# Redesigning a minibinder against a PTS EIIB type-3 domain

The target is a PTS EIIB type-3 domain-containing protein from Lactobacillaceae: MNILLSCSGGMSSSIIAQGLVDAAKKRGQTITVDPTGTDSVADDLDNKNYDIVLLAPQSVYRKAAIEAEAKEHDKQFLMIPRTMYNPIQASALLDLIEQSLHK

The starting design is an 89-residue minibinder: GLSDKEAAEEAQEIAEEELPTIAKMKKNGYSEEDTIKFLLDYQFDAFAKLSEELPKKSDKAIKKYLAKSPEYQKAKKRLIKKALKVLNQ

A model of the two together, with the target as the first chain:
């Protein structure tokens, strides 16, 4: 499972990405989570195959643009709930991601 | 949109809502640097959202503007001081 995690500020997304990788590892799963800036999402989707694009909750003002970009590339999109955007909630967030992918 | 002073003050308040989260992060072994970076992302995005002009700009342009904003940088320093108090309890 290959995840693109977009955020405008770019200061916290690597922490969240590592939290997801660690939560998956505890379940016996290997995933990739690539943190990126919202400006870079189109180029990232052109250069690598992702299963889902996530948007950090504090970047909500980018939602329309990032959701449209994901749809243009036939990728799933998930706006991360604010209550799950911290590494302590990584297991709950991983559950939500897997639910989004199994639709 | 709000002036830089008004946006900086409100963005600081919004980011302060996450102070309990960074305290939990420290208890779970996250470094001071990582918890502060987490908090500063909330401030960055809140400020950009509160300004009418900044949401229309690229992330790079927003970062460049904020680096030169005295009101944002003052609020950032205040937020870091509050975070350090929480993390050192």
């Amino acid at each position: 499972m290959n995840i693109l995690l977009s955020c405008s500020g770019g200061m916290s997304s690597s922490i969240i990405a590592q939290g997801l990788v660690d939560a998956a590892k505890k379940r016996g799963q290997t995933i990739t989570v690539d943190p990126t800036g919202t400006d870079s999402v189109a180029d990232d989707l052109d250069n690598k195959n992702y299963d889902i694009v996530l948007l950090a909750p504090q970047s909500v003002y980018r939602k329309a643009a990032i959701e449209a970009e994901a749809k243009e590339h036939d990728k799933q999109f998930l706006m991360i709930p604010r209550t799950m955007y911290n590494p302590i909630q990584a297991s709950a967030l991983l559950d939500l991601i897997e639910q989004s992918l199994h639709k | 949109g709000l002036s830089d002073k008004e946006a900086a003050e409100e963005a600081q308040e919004i980011a302060e809502e996450e102070l309990p989260t960074i305290a939990k992060m420290k208890k779970n072994g996250y470094s001071e640097e990582d918890t502060i970076k987490f908090l500063l992302d909330y401030q960055f995005d809140a400020f950009a959202k509160l300004s009418e002009e900044l949401p229309k700009k690229s992330d790079k342009a927003i970062k460049k503007y904020l680096a030169k904003s005295p009101e944002y940088q003052k609020a950032k320093k205040r937020l870091i001081k509050k975070a350090l108090k929480v993390l050192n309890q």

The site centers on the target's Ser8-Gly9-Gly10-Met11 loop, which runs into a helix at Ser12. On one flank, the target presents Thr38, Asp39 and the stretch from Pro57 to Arg62. On the other lie Ile15, Arg82 and Tyr85 through Ile88.

All structures and binding effects here are computed, not measured. Each round mutates the template, meaning the best binder so far.

## Round 1

Asparagine 28 goes to valine and tyrosine 42 to threonine. Asn28 grazes target Ile88, while Tyr42 rests against target Gln58 and Arg82. The pair is predicted to destabilize the complex. No reliable pose emerges, though losing the aromatic ring plausibly costs packing.

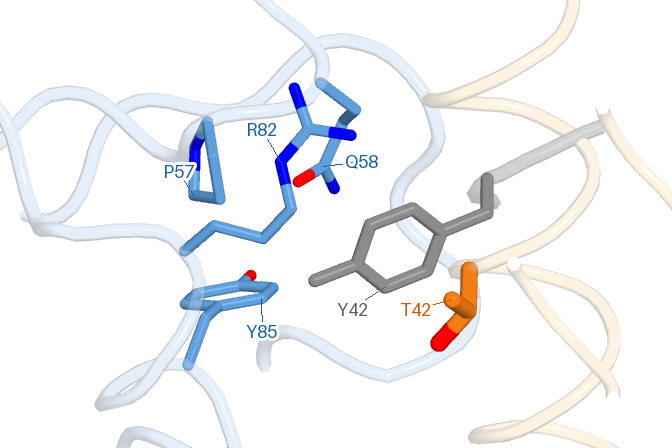
Tyrosine 42 to threonine, with the old side chain gray, the new one orange, and target residues, including Gln58 and Arg82, blue. These views use one predicted model apiece and draw its polar contacts as dashes; the text follows the consensus of the predictions, so the two can differ.

## Round 2

Aspartate 41 goes to glutamine and lysine 60 to arginine. Asp41 hydrogen-bonds to the target's Gly10, Met11 and Ser12 backbone and the Ser12 side chain. Lys60 brushes target Asp39. With these mutations, the binder is expected to bind worse. Its placement is uncertain, but a longer, neutral amide may suit that loop less than a carboxylate does.

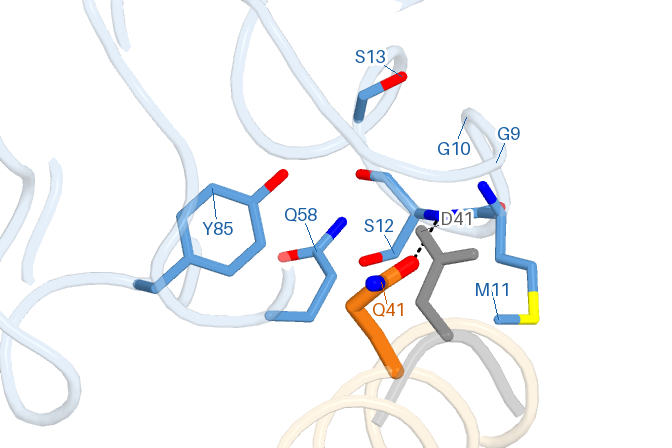
Aspartate 41 to glutamine, beside target Gly10, Met11 and Ser12.

## Round 3

Threonine 21 goes to leucine and aspartate 59 to lysine. Thr21 touches target Asn86, while Asp59 hydrogen-bonds to target Thr38 and forms a salt bridge with target Arg62. In this variant, the modelled interaction weakens. There is no dependable pose, but a positive charge facing that arginine is a likely liability.

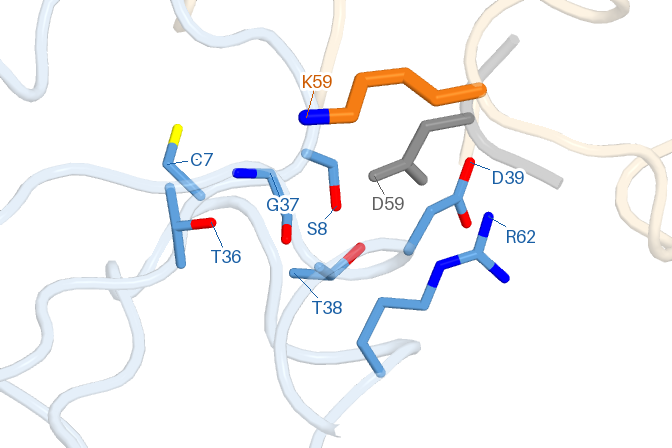
Aspartate 59 to lysine, overlaid on the template's pose near target Thr38, Asp39 and Arg62.

## Round 4

Aspartate 41 goes to tryptophan and serine 58 to lysine. Asp41 holds the target's central loop, and Ser58 skims target Asp39 and Arg62. The prediction is a worse binder. The geometry is unresolved, though a bulky indole probably cannot replace the carboxylate's hydrogen bonds.

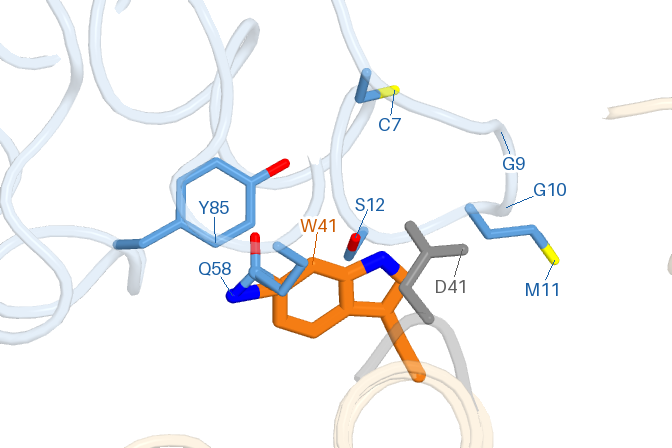
Aspartate 41 to tryptophan, beside target Gly9 through Ser12.

## Round 5

Lysine 24 goes to isoleucine and aspartate 45 to leucine. Lys24 lies against target Ile88, and Asp45 hydrogen-bonds to target Ser59 and Tyr61. Computationally, this binder compares unfavorably with the template. Leucine cannot make those bonds, but without a trustworthy pose, either mutation could be responsible.

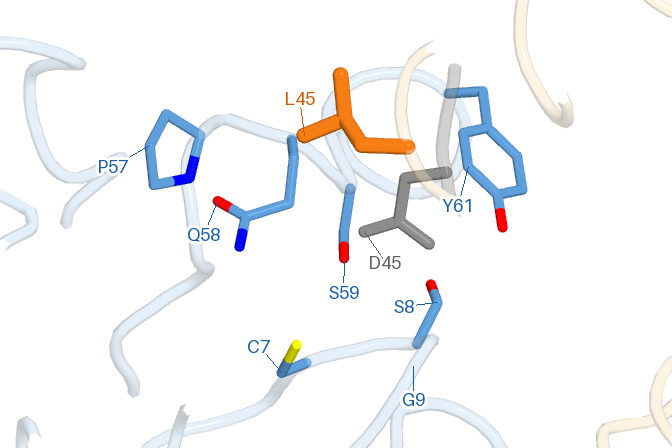
Aspartate 45 to leucine, overlaid on the template's pose near target Gln58, Ser59 and Tyr61.

## Round 6

Glutamate 17 goes to glutamine and aspartate 41 to asparagine. Glu17 pairs with target Arg82, and Asp41 bonds to the central loop. The bottom line is poorer predicted binding. No clear pose results. Both swaps roughly preserve shape, which points to lost charge at one or both positions.

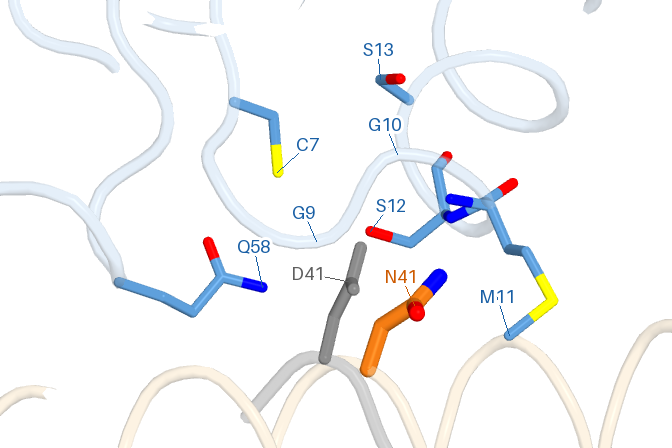
Aspartate 41 to asparagine, beside target Gly10, Met11 and Ser12.

## Round 7

Aspartate 45 goes to leucine and lysine 57 to tyrosine. Asp45 bonds to target Ser59 and Tyr61, and the Lys57 backbone to target Arg62. The pair leaves predicted stability about unchanged, and the template stays.

Leu45 settles against target Ser8 and Gln58, perhaps offsetting the lost hydrogen bonds. Tyr57 keeps the backbone bond, which needs no particular side chain.

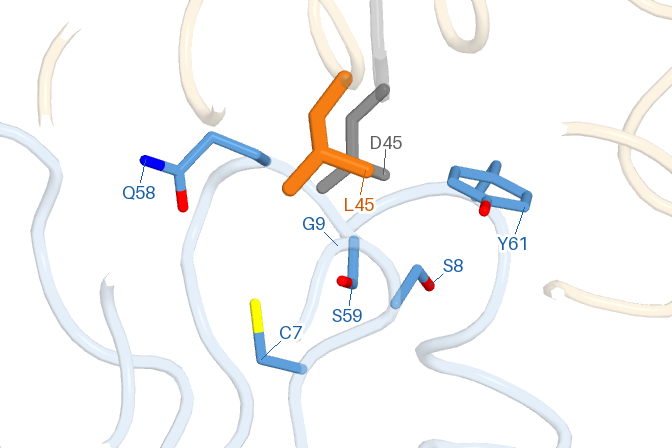
Aspartate 45 to leucine, among target Ser8, Gln58, Ser59 and Tyr61.

## Round 8

Threonine 21 goes to isoleucine and phenylalanine 38 to tyrosine. Both original residues touch target Asn86, and Phe38 also meets target Ser12 and Tyr85. If both are changed, the binder is predicted to bind worse. It cannot be placed with confidence, so crowding around that asparagine is only a guess.

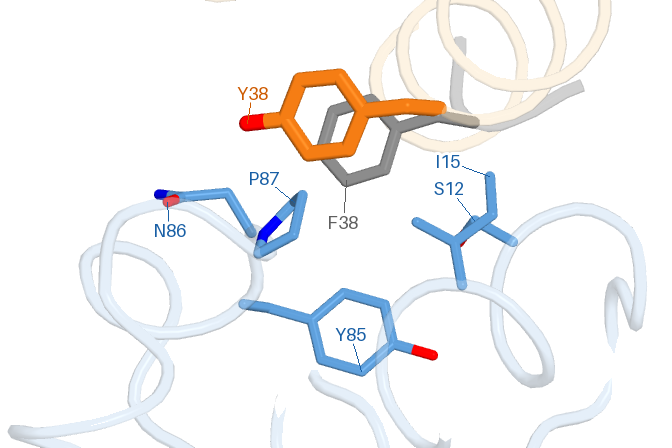
Phenylalanine 38 to tyrosine, near target Ser12, Tyr85 and Asn86.

## Round 9

Tyrosine 42 goes to tryptophan and alanine 61 to glutamate. Tyr42 lies on target Gln58 and Arg82, while Ala61 has no lasting target contact. In this variant, the predicted interaction is greatly strengthened, and both mutations enter the template.

Trp42 keeps the old partners and also reaches target Pro57. Binder Ile14 gains a backbone hydrogen bond to target Arg82, and binder Lys49 now touches target Tyr61. The larger ring probably fills this surface better. Glu61 makes no steady contact, but an indirect contribution remains possible.

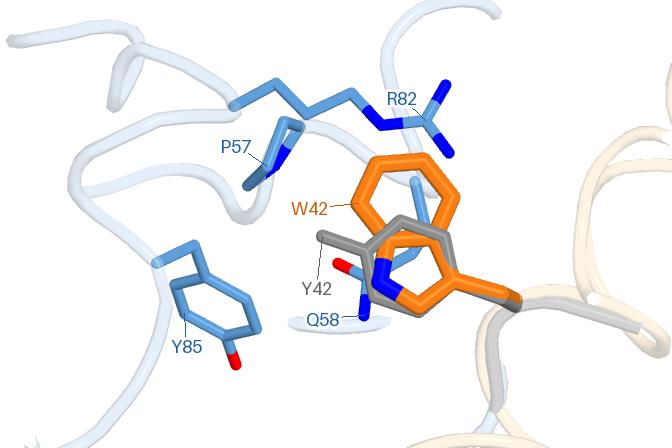
Tyrosine 42 to tryptophan, against target Pro57, Gln58 and Arg82.

## Round 10

Phenylalanine 44 goes to tyrosine and serine 58 to asparagine. Phe44 covers target Ser8, Gly9 and Met11, while Ser58 lightly touches target Asp39 and Arg62. The prediction is a much worse binder.

Tyr44 loses the methionine contact, and hydrogen bonds to target Thr38, Tyr61 and Arg62 drop out elsewhere. The added hydroxyl may fit poorly, or Asn58 may reshape the binder's loop.

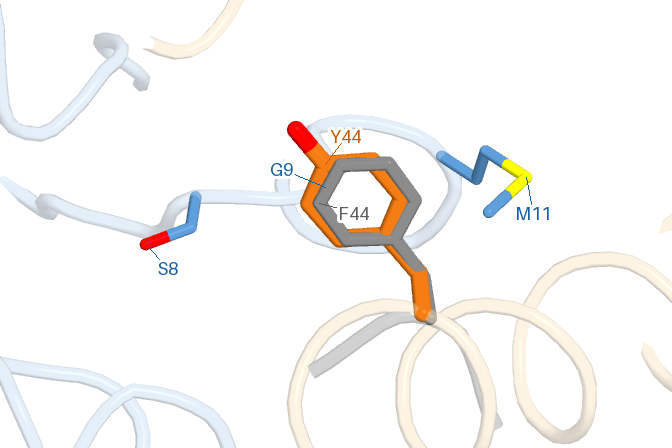
Phenylalanine 44 to tyrosine, beside target Ser8, Gly9 and Met11.

## Round 11

Aspartate 59 goes to lysine and isoleucine 62 to glutamine. Asp59 bonds to target Thr38, Asp39 and Arg62, while Ile62 just reaches target Tyr61 and Arg62. Computationally, this binder falls far below the template.

Lys59 bonds instead to the target's Ser8 backbone, and Gln62 has no stable partner. The pose shifts, and binder Asp41 loses its bond to target Gly10, suggesting that the disruption spreads to the central loop.

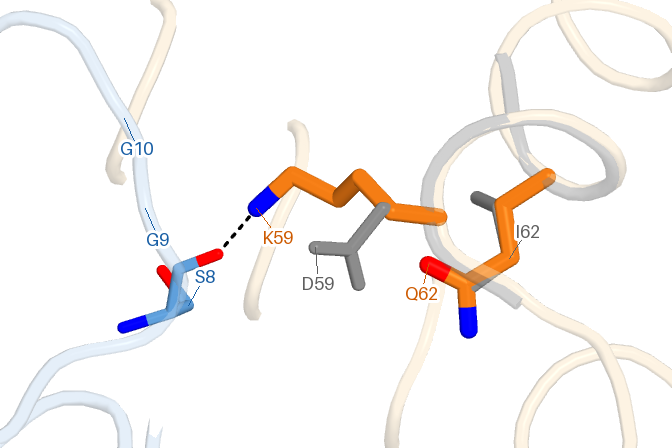
Aspartate 59 to lysine and isoleucine 62 to glutamine, with the old binder overlaid on the new pose near target Ser8, Gly9 and Gly10.

## Round 12

Aspartate 41 goes to asparagine and lysine 60 to tyrosine. Asp41 grips the central loop's backbone, and Lys60 grazes target Asp39. The upshot is far poorer predicted binding.

Asn41 retains only target Ser12, with no backbone bonds, and Tyr60 finds no steady contact. The loop's backbone NH groups likely prefer an anion, consistent with the glutamine and tryptophan results.

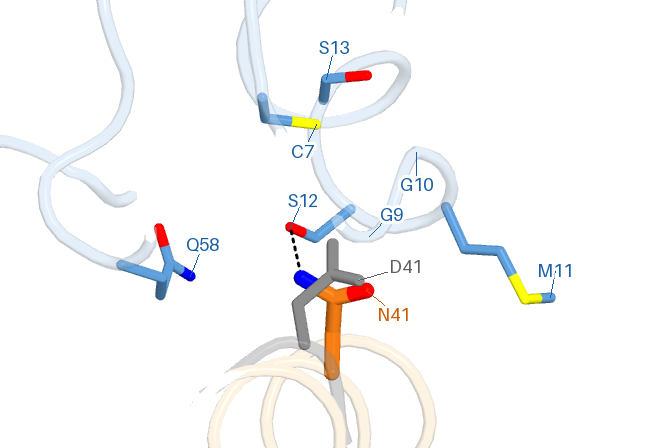
Aspartate 41 to asparagine, near target Gly9 through Ser13.

## Round 13

Lysine 24 goes to arginine and leucine 40 to phenylalanine. In this template, Lys24 only brushes target Ile88, and Leu40 rests on target Met11. The pair strongly destabilizes the modelled complex.

Both new residues pack against those same partners, but binder Asp41 and Asp45 lose their bonds to target Gly10 and Ser59, respectively. Extra bulk may push the binder's second helix out of position.

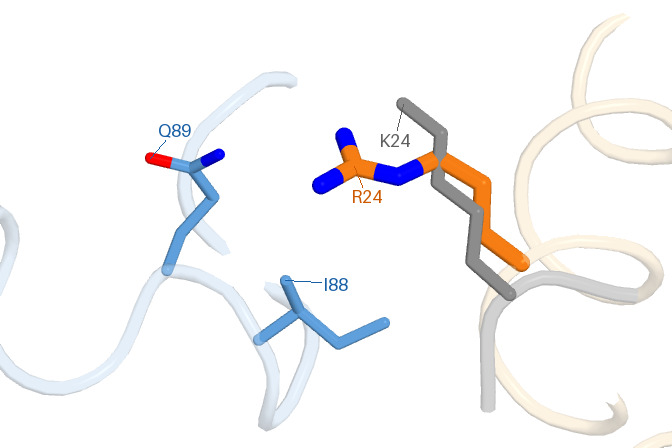
Lysine 24 to arginine, near target Ile88 and Gln89.

## Round 14

Aspartate 34 goes to asparagine and lysine 49 to glutamate. Asp34 touches target Ile15, and Lys49 lies on target Val60 and Tyr61. With these mutations, the binder is expected to bind better, and both join the template.

Asn34 keeps the isoleucine contact, and Glu49 keeps only the tyrosine. Binder Asp41 gains packing against target Ser12, and binder Asp59 a hydrogen bond to target Ser8. The mutated residues' own contacts do not explain the gain.

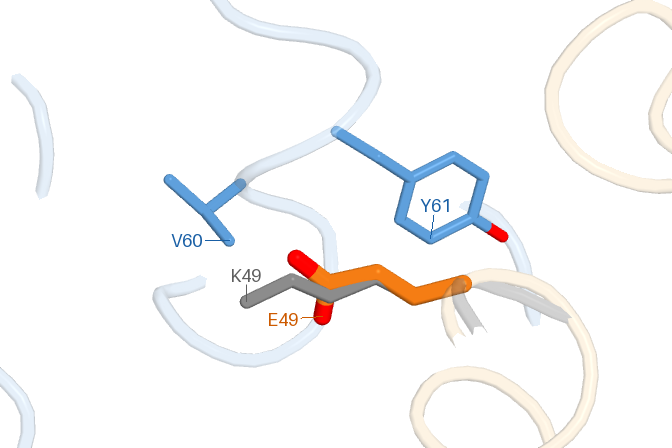
Lysine 49 to glutamate, beside target Val60 and Tyr61.

## Round 15

Asparagine 28 goes to leucine and aspartate 45 to threonine. Asn28 meets target Ile88, and Asp45 bonds to target Ser59 and Tyr61. In this variant, the predicted interaction is greatly weakened.

Leu28 keeps its partner, but Thr45 touches only target Gln58, and bonds to target Gly10 and Asp39 are lost elsewhere. Threonine may give up aspartate's hydrogen bonds without supplying leucine's compensating packing.

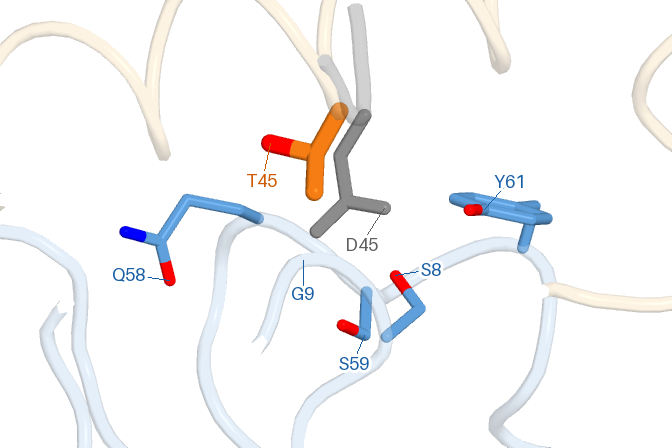
Aspartate 45 to threonine, near target Gln58, Ser59 and Tyr61.

## Round 16

Tyrosine 30 goes to isoleucine and aspartate 59 to lysine. Tyr30 spans target Ile15 and Pro87, while Asp59 links target Ser8, Thr38, Asp39 and Arg62. Computationally, this binder compares very unfavorably with the template.

Ile30 reaches only the proline, and Lys59 merely touches target Gly9. Losing the aspartate's polar network is a likely cause, though the smaller residue at 30 may contribute.

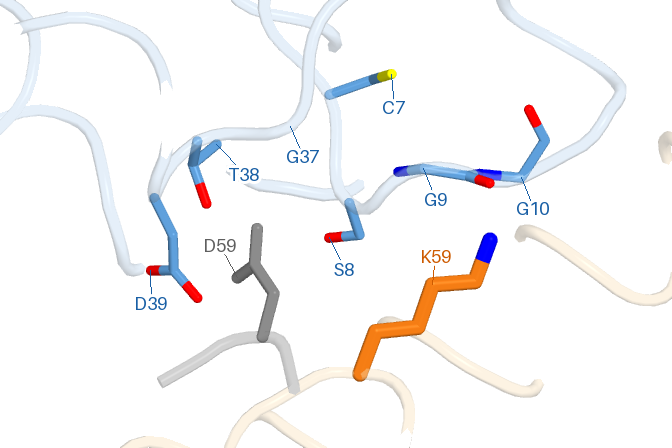
Aspartate 59 to lysine, near target Ser8, Gly9, Thr38 and Asp39.

## Round 17

Alanine 48 goes to isoleucine and aspartate 59 to leucine. Ala48 sits against target Tyr61, and Asp59 holds the same polar network. The bottom line is much poorer predicted binding.

Ile48 still meets the tyrosine. Leu59 stays against target Ser8 and Asp39 and keeps its backbone bond, but the side-chain hydrogen bonds and salt bridge vanish. Packing alone seems insufficient here, although bulk at 48 could also hurt.

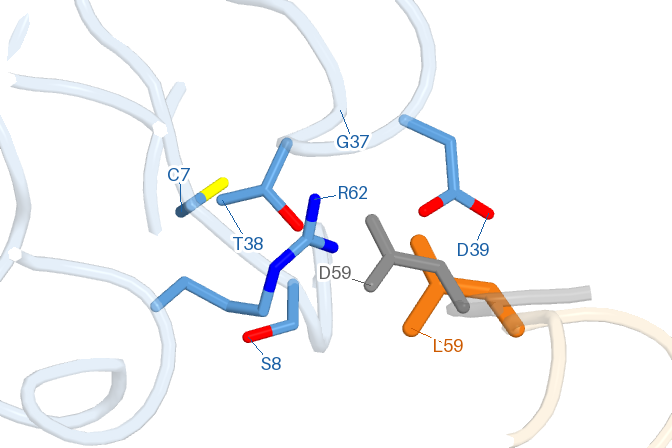
Aspartate 59 to leucine, among target Ser8, Thr38, Asp39 and Arg62.

## The final design

The best design overall is: GLSDKEAAEEAQEIAEEELPTIAKMKKNGYSEENTIKFLLDWQFDAFAELSEELPKKSDKEIKKYLAKSPEYQKAKKRLIKKALKVLNQ

It combines tyrosine 42 to tryptophan, alanine 61 to glutamate, aspartate 34 to asparagine and lysine 49 to glutamate. Its predicted binding is far better than the start's, with a confidently modelled interface.

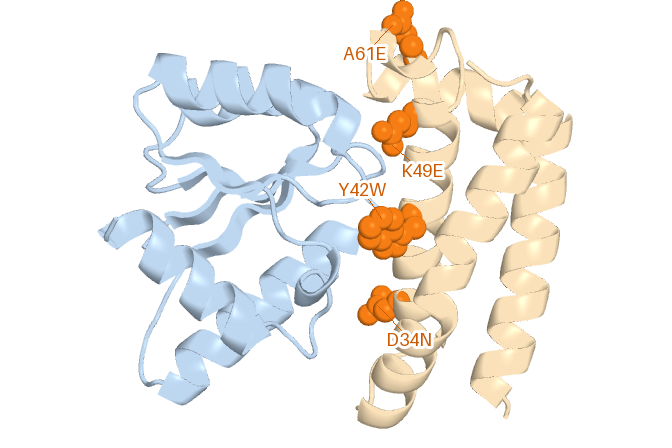
The final complex, with the target pale blue, the binder pale orange and the mutated side chains as orange spheres.

## What this target wants

Because mutations come in pairs, preferences at single positions are inferences. The predictions favor two aspartate anchors on the binder: Asp41 for the target backbone from Gly10 to Ser12, and Asp59 for target Ser8, Thr38, Asp39 and Arg62. Every variant replacing either fares worse. Binder position 45 suits aspartate too, though leucine is tolerated in one pairing.

Around these, the predictions favor a large aromatic at binder position 42, with tryptophan covering target Pro57, Gln58 and Arg82, and they favor binder Asn34 and Glu49 together. The best binder also keeps Glu17 and Glu18 for salt bridges to target Arg82, and its own Tyr30, Phe38, Leu40 and Phe44 for packing.

They argue against neutralizing or reversing the anchors and against threonine at binder positions 42 or 45. More tentatively, they disfavor added hydroxyls at 38 and 44 and extra bulk at 40 and 48.